Researcher: The target is FabZ, a 3-hydroxyacyl-[acyl-carrier-protein] dehydratase from Gammaproteobacteria.

Target sequence: MSQFNQNNKQIDVMGIRKILPHRYPFALLDKIVDWSVEDRTIVAQKNVTINEDFFNGHFPDFPVMPGVLIVEAMAQATAILGELMAETLFAHVVEKAGGGRRTFMLAGIDKVRVKRPVVPGDVLVIESRMVKQKNIICTAESVAKVDGQIVCSAELMAAYKDY

Starting minibinder: GDEELEEYLEEAARAMLELYERARESLRALLKLNAEYSGTKVFKELVRRRRKDIRWIYEEYRSLREALRRVRERRRRS

Backbone model:
Amino acid sequence: MSQFNQNNKQIDVMGIRKILPHRYPFALLDKIVDWSVEDRTIVAQKNVTINEDFFNGHFPDFPVMPGVLIVEAMAQATAILGELMAETLFAHVVEKAGGGRRTFMLAGIDKVRVKRPVVPGDVLVIESRMVKQKNIICTAESVAKVDGQIVCSAELMAAYKDY
Amino acid sequence: GDEELEEYLEEAARAMLELYERARESLRALLKLNAEYSGTKVFKELVRRRRKDIRWIYEEYRSLREALRRVRERRRRS
């Protein structure tokens, strides 16, 4: 049985820690706002604050979140979606592996467009959708928004590793 | 059967090799950009993670190729 209820679609940081092994300073997501296995979608949130490690030296007079880290946050949201889908849609495979985990592995990033700077005080809302799966390879489309405006978009490719 | 398994392994291996090549290209771009951002802990961890992922992808590709070789050999002998 999935440990995440479709009727309560928010997942806090402690729930994220159960899904992803990422910890400080690489744990970038603050919460999951919404998700749907049927629609293959997830909405995640990162509050961008002045105390972030990556503002040290980038840039002293103009703090801007590096685009590669925006994409990494998008990848972490997509990985959570992949885990939720695997846990729900492939329960047979999970049970056969002794209740273990599949490792969802980001392997490719393509079509990256960074459109606007992201600064302290912004709330980054990340939307990802799995658009294709062939064999063990998944492809997702992901966008990051601030105040409803797209600031970054990318195509993400990932694979599952069986135990 | 073996015919279906061979087709599956061929497709999986091809997809994994393509993924490996794209991951390497992404890392090269990241490393060029990283020259300006080196010094943060999260950025150093990002680079380390991407290298580890690329190694895993290549190892998975090799495993698929070995499985494919064995299936093809078995089919030649039947």

All structures and outcomes here are computed rather than measured.

The first round makes L19→M in the binder's first helix and F43→L in its second. Neither original residue has known contacts, since the starting design cannot be placed reliably on the target. Do these substitutions hurt predicted binding?

Modeller: No, they help, giving the best design so far. M19 lies against target A107 and A158, and L43 against target L69. Flexible, nonpolar side chains probably suit both patches, though their contributions cannot be separated.

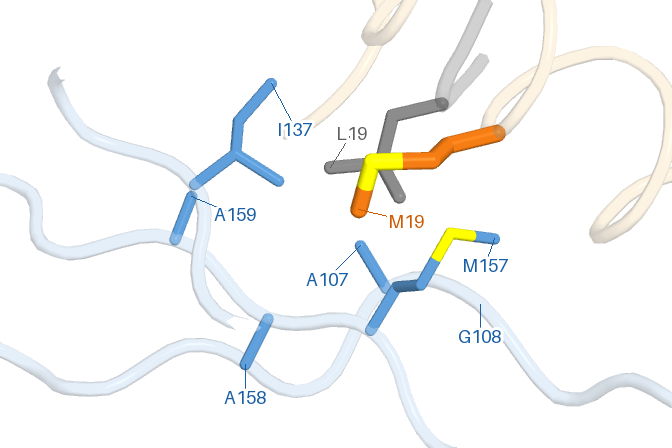
L19→M near target A107 and A158, with the old side chain gray, the new one orange and target residues blue. These views use one predicted model apiece and draw its polar contacts as dashes; the discussion ignores those that don't recur across predictions.

Researcher: Next, on that design, come Y8→N and L64→N. Y8 rests against target N135, and L64 grazes target I136. Is this variant predicted to bind more strongly?

Modeller: No, more weakly, so it is set aside. Neither asparagine keeps a steady contact, and M19 loses target A158. Small polar groups may cover this surface poorly.

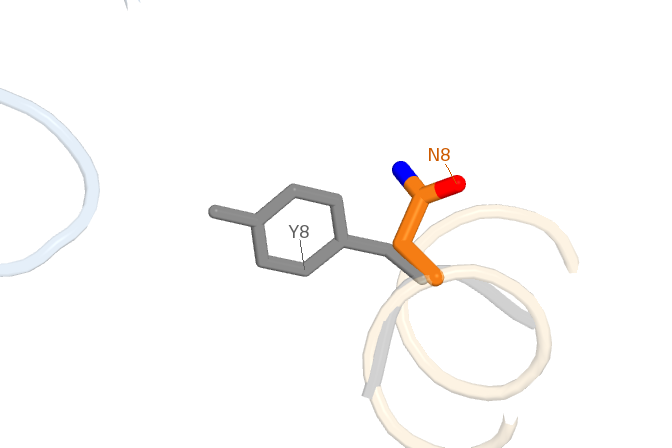
Y8→N, with the old binder laid onto the new pose and no target residue close enough to draw.

Researcher: Comment on Y8→T with W56→I. Y8 meets target N135, while W56 lies against target M105 and K161.

Modeller: The pair disfavours predicted binding and is dropped. The binder has no reliable placement, perhaps because short, branched side chains cannot replace broad rings.

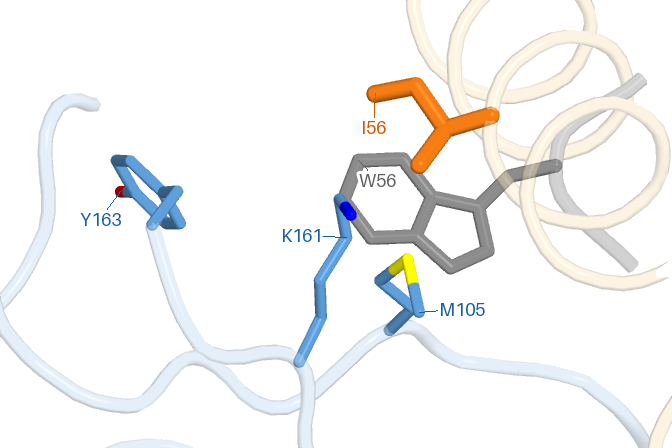
W56→I near target M105, K161 and Y163.

Researcher: What happens to binding with L43→V alone? L43 touches target L69.

Modeller: Predicted binding deteriorates and the pose becomes uncertain, so leucine stays. Valine is shorter and less favourable in a helix, and either could matter.

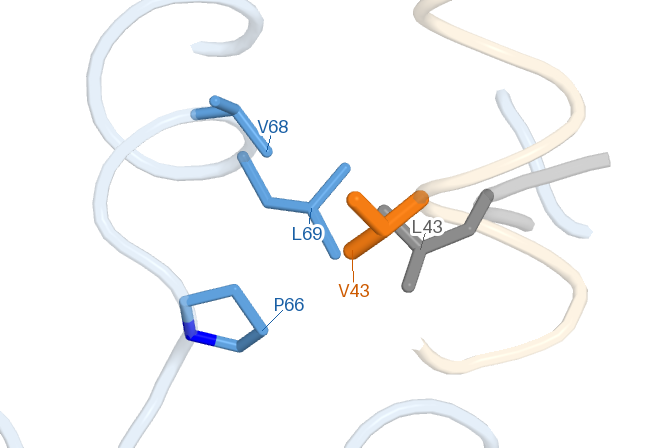
L43→V near target P66, V68 and L69.

Researcher: What happens to affinity with M16→L and T40→Y? M16 brushes target I137 and A159. T40, in the loop between the helices, touches target D53 and F54 and hydrogen-bonds to D53.

Modeller: Predicted affinity falls, with no dependable pose, and both are discarded. Tyrosine may crowd the loop's site, but M16→L could also be responsible.

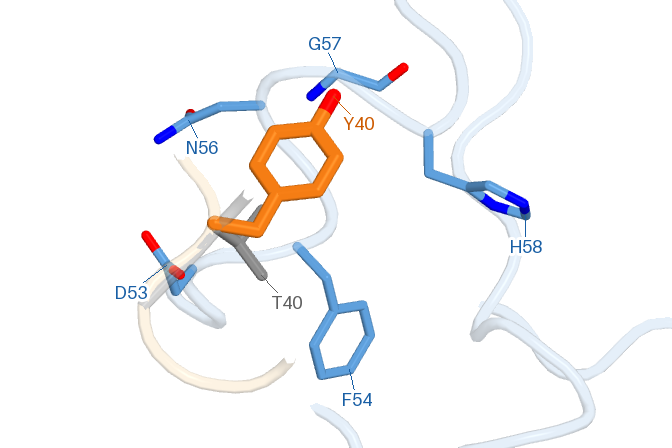
T40→Y near target D53 and F54.

Researcher: A15 sits against target I137. Does A15→E impair binding?

Modeller: No, predicted binding is left about the same, and alanine stays. E15 forms a salt bridge with target K134 and a hydrogen bond to target N135, while M19 loses target A158. The cost of shedding water may offset the new polar bonds.

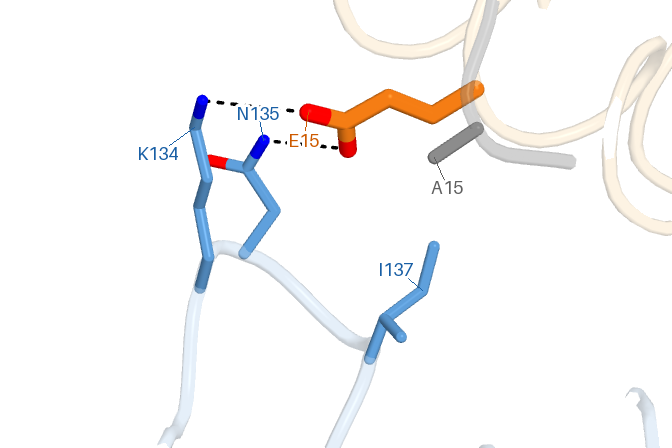
A15→E near target K134, N135 and I137.

Researcher: K41 touches target P25 and D53, with a backbone hydrogen bond to D53. Does K41→R hurt?

Modeller: No, predicted binding is essentially unchanged, so lysine remains. Arginine keeps the P25 contact and the backbone bond, which probably depends little on the choice between these side chains.

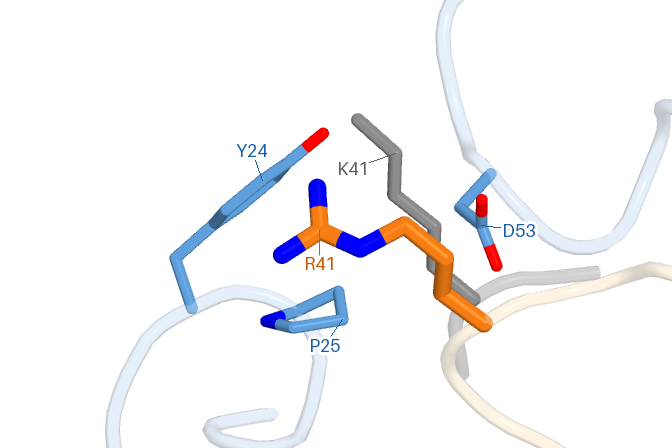
K41→R near target Y24, P25 and D53.

Researcher: V42 nestles among target P25, F26, F54 and L69, with a backbone hydrogen bond to target D53. W56 covers target M105 and K161. Is V42→N with W56→Y predicted to bind more strongly?

Modeller: No, more weakly, with no trustworthy pose, and neither is kept. Burying a polar amide among nonpolar residues is probably costly, though the smaller ring at 56 may contribute.

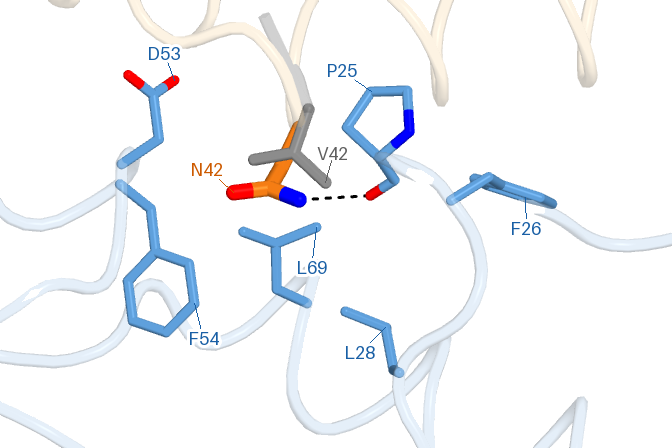
V42→N near target P25, F26, F54 and L69.

Researcher: Comment on Y8→T with R50→E. Y8 contacts target N135, and R50 forms a salt bridge with target E72.

Modeller: They strongly disfavour predicted binding, leave the pose unresolved and are dropped. Glutamate would face another negative charge at E72. That may explain the steeper fall than in the earlier Y8→T round, although R50→E is not isolated.

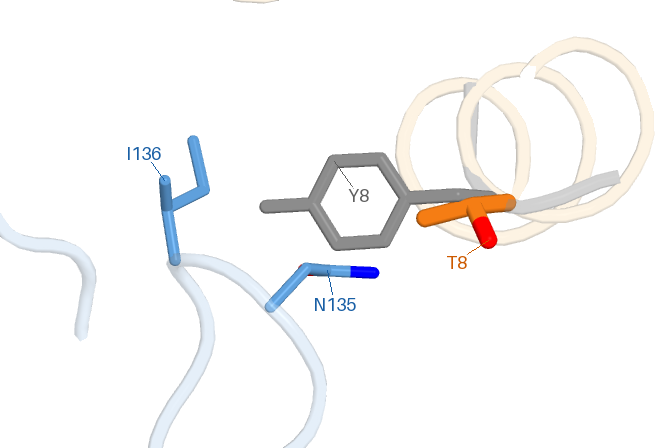
Y8→T near target N135 and I136, with the variant laid onto the earlier design's pose.

Researcher: What happens with Y8→F, which removes the hydroxyl from the ring beside target N135?

Modeller: Predicted binding improves, making this the best design so far. F8 touches target K96, N135 and I136 and gains a backbone hydrogen bond to N135. Binder A12 now meets I136, though M19 loses target A158. Without its hydroxyl, the ring seems to settle more closely.

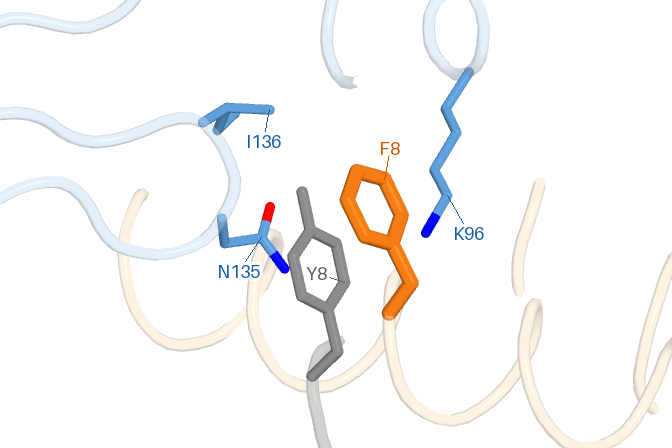
Y8→F near target K96, N135 and I136.

Researcher: What happens to affinity with F8→Y and A12→I? F8 holds those new contacts, and A12 lies against target I136.

Modeller: Predicted affinity falls sharply, so F8 and A12 stay. Y8 retains only target N135, which I12 just grazes. Binder M16 loses target I136, and binder R49 its hydrogen bond to target H22. The drop exceeds the previous round's gain, suggesting that isoleucine is also too bulky here.

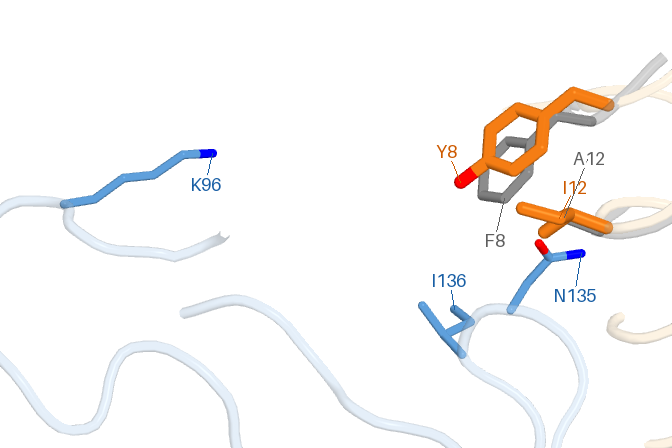
F8→Y and A12→I near target K96, N135 and I136.

Researcher: A15 now brushes target I137, and E18 has no steady contact. Y37, in the loop, touches target H58 and F59 and hydrogen-bonds to H58. Do A15→G, E18→D and Y37→R impair binding?

Modeller: No, predicted binding is comparable, and none is adopted. G15 and D18 skim target I137 and M157 respectively. R37 keeps both neighbours but loses the hydrogen bond. Gains elsewhere, including a bond from binder T40 to target D53, may compensate.

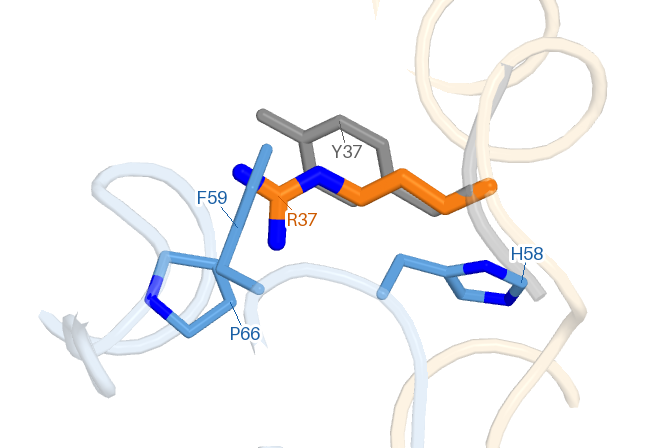
Y37→R near target H58, F59 and P66.

Researcher: R22 forms a salt bridge with target D110 and touches target M157. S26 grazes target I109. R49 hydrogen-bonds to target H22 and touches target F26. Do R22→K, S26→F and R49→K hurt?

Modeller: No, they help predicted binding, and all three enter the best design so far. K22 preserves the salt bridge, and K49 lies against target H22 and F26. The binder's new F26 reaches target V68, V71 and I109, while binder L33 loses V68. Filling that hydrophobic patch is a plausible cause, but no variant isolates it.

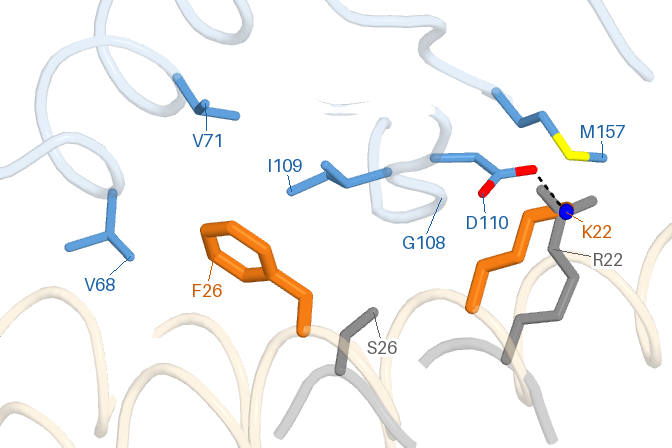
R22→K and S26→F near target V68, V71, I109, D110 and M157.

Researcher: L30 rests against target V68. Is L30→A predicted to bind more strongly?

Modeller: Yes, and it is carried forward. A30 only skims V68, but binder L33 gains target P66, and binder R50 hydrogen-bonds to the backbone of target L106. Less bulk near the binder's F26 may let the helices seat better.

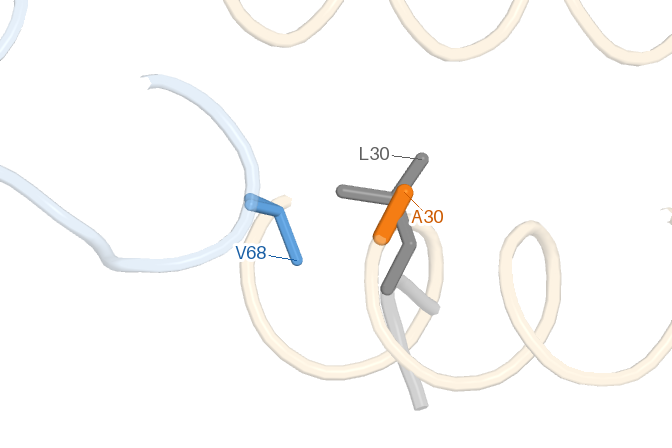
L30→A near target V68.

Researcher: Comment on Y37→R alone. Y37 now lies against target G57 and H58.

Modeller: It neither favours nor disfavours predicted binding, so tyrosine stays. R37 keeps both contacts and adds a hydrogen bond to the backbone of target N56. Either long side chain seems able to cover this loop.

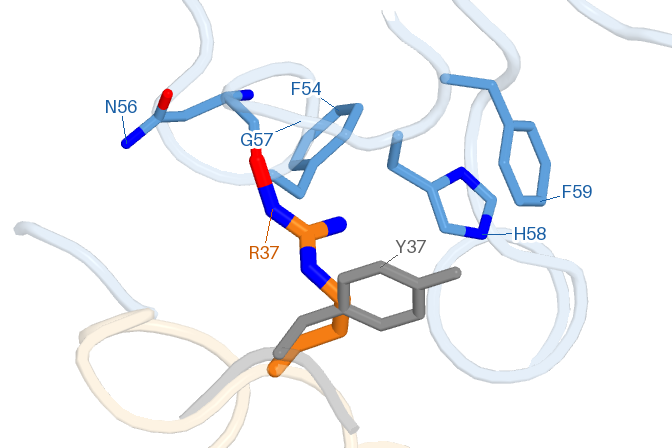
Y37→R near target N56, G57 and H58.

Researcher: What happens with A15→G and T40→S? A15 touches target I137, and T40 touches target D53 and F54.

Modeller: Predicted binding improves, and both are kept. S40 holds the same neighbours and hydrogen-bonds to D53, while G15 brushes target I137 and M157. Binder E11 gains target N135 and binder L46 gains target L69, though binder V42 loses target F26. Smaller residues may allow a closer fit, but neither can take the credit alone.

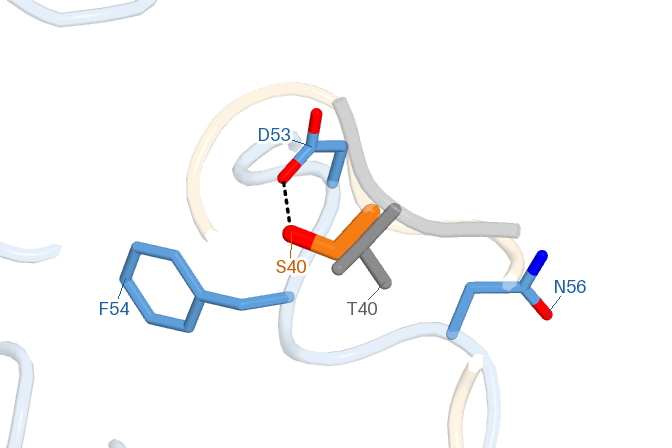
T40→S near target D53, F54 and N56.

Researcher: What happens to affinity with F26→Q, L43→N and L46→R? Binder F26 covers target V68, V71 and I109. L43 meets target L69, and L46 touches target F26, V68, L69 and E72.

Modeller: Predicted affinity falls steeply, no reliable pose remains, and all three are discarded. Polar and charged groups probably cannot replace the nonpolar packing around target V68 and L69.

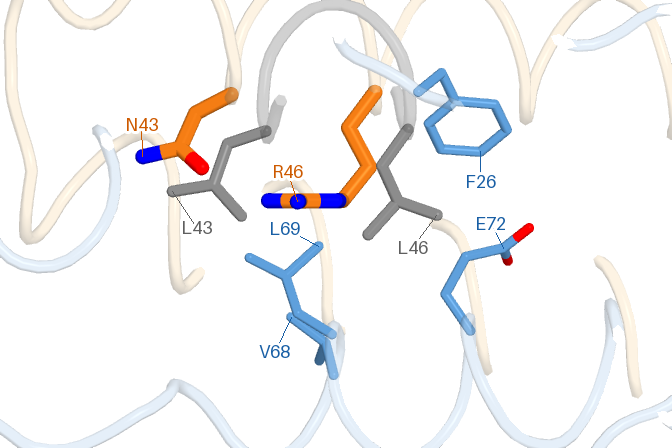
L46→R and L43→N near target F26, V68, L69 and E72, with the variant laid onto the earlier design's pose.

Researcher: Which design is best overall?

Modeller: The one carrying Y8→F, A15→G, L19→M, R22→K, S26→F, L30→A, T40→S, F43→L and R49→K. It has a confidently modelled interface and is predicted to bind far better than the start.

Final sequence: GDEELEEFLEEAARGMLEMYEKAREFLRAALKLNAEYSGSKVLKELVRKRRKDIRWIYEEYRSLREALRRVRERRRRS

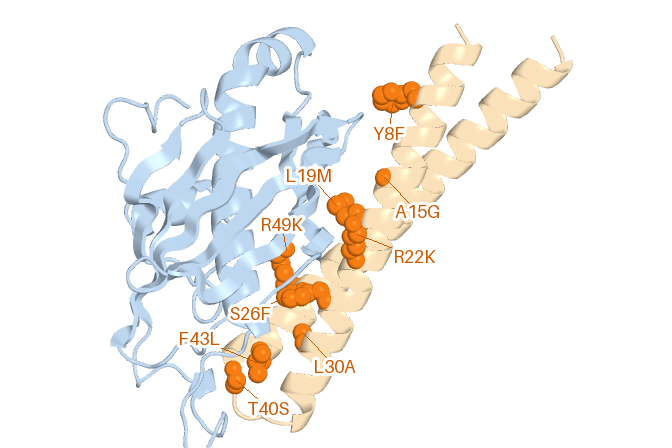
The final complex, with the target pale blue, the binder pale orange and side chains that differ from the start as orange spheres.

Researcher: What does this target want from a binder?

Modeller: The predictions favour a hydrophobic centre, with binder F26, V42, L43 and L46 around target V68 and L69. Along the target's strands, they favour binder M19 against A107 and A158, binder F8 against N135, and binder W56 against M105 and K161.

Complementary charges flank these patches: binder K22 pairs with target D110, binder R50 with target E72, and binder E60 with target K161. Target D53 takes hydrogen bonds from binder S40 and the backbone at binder 41 and 42. Small residues appear to suit binder positions 12, 30 and 40, while 15, 37 and 41 tolerate some variety.

The predictions argue against shortening L43. From combined substitutions, and so less certainly, they also argue against polar groups in the centre, smaller side chains at 56, losing the ring at 8, bulk at 12 or 40, and a negative charge facing target E72.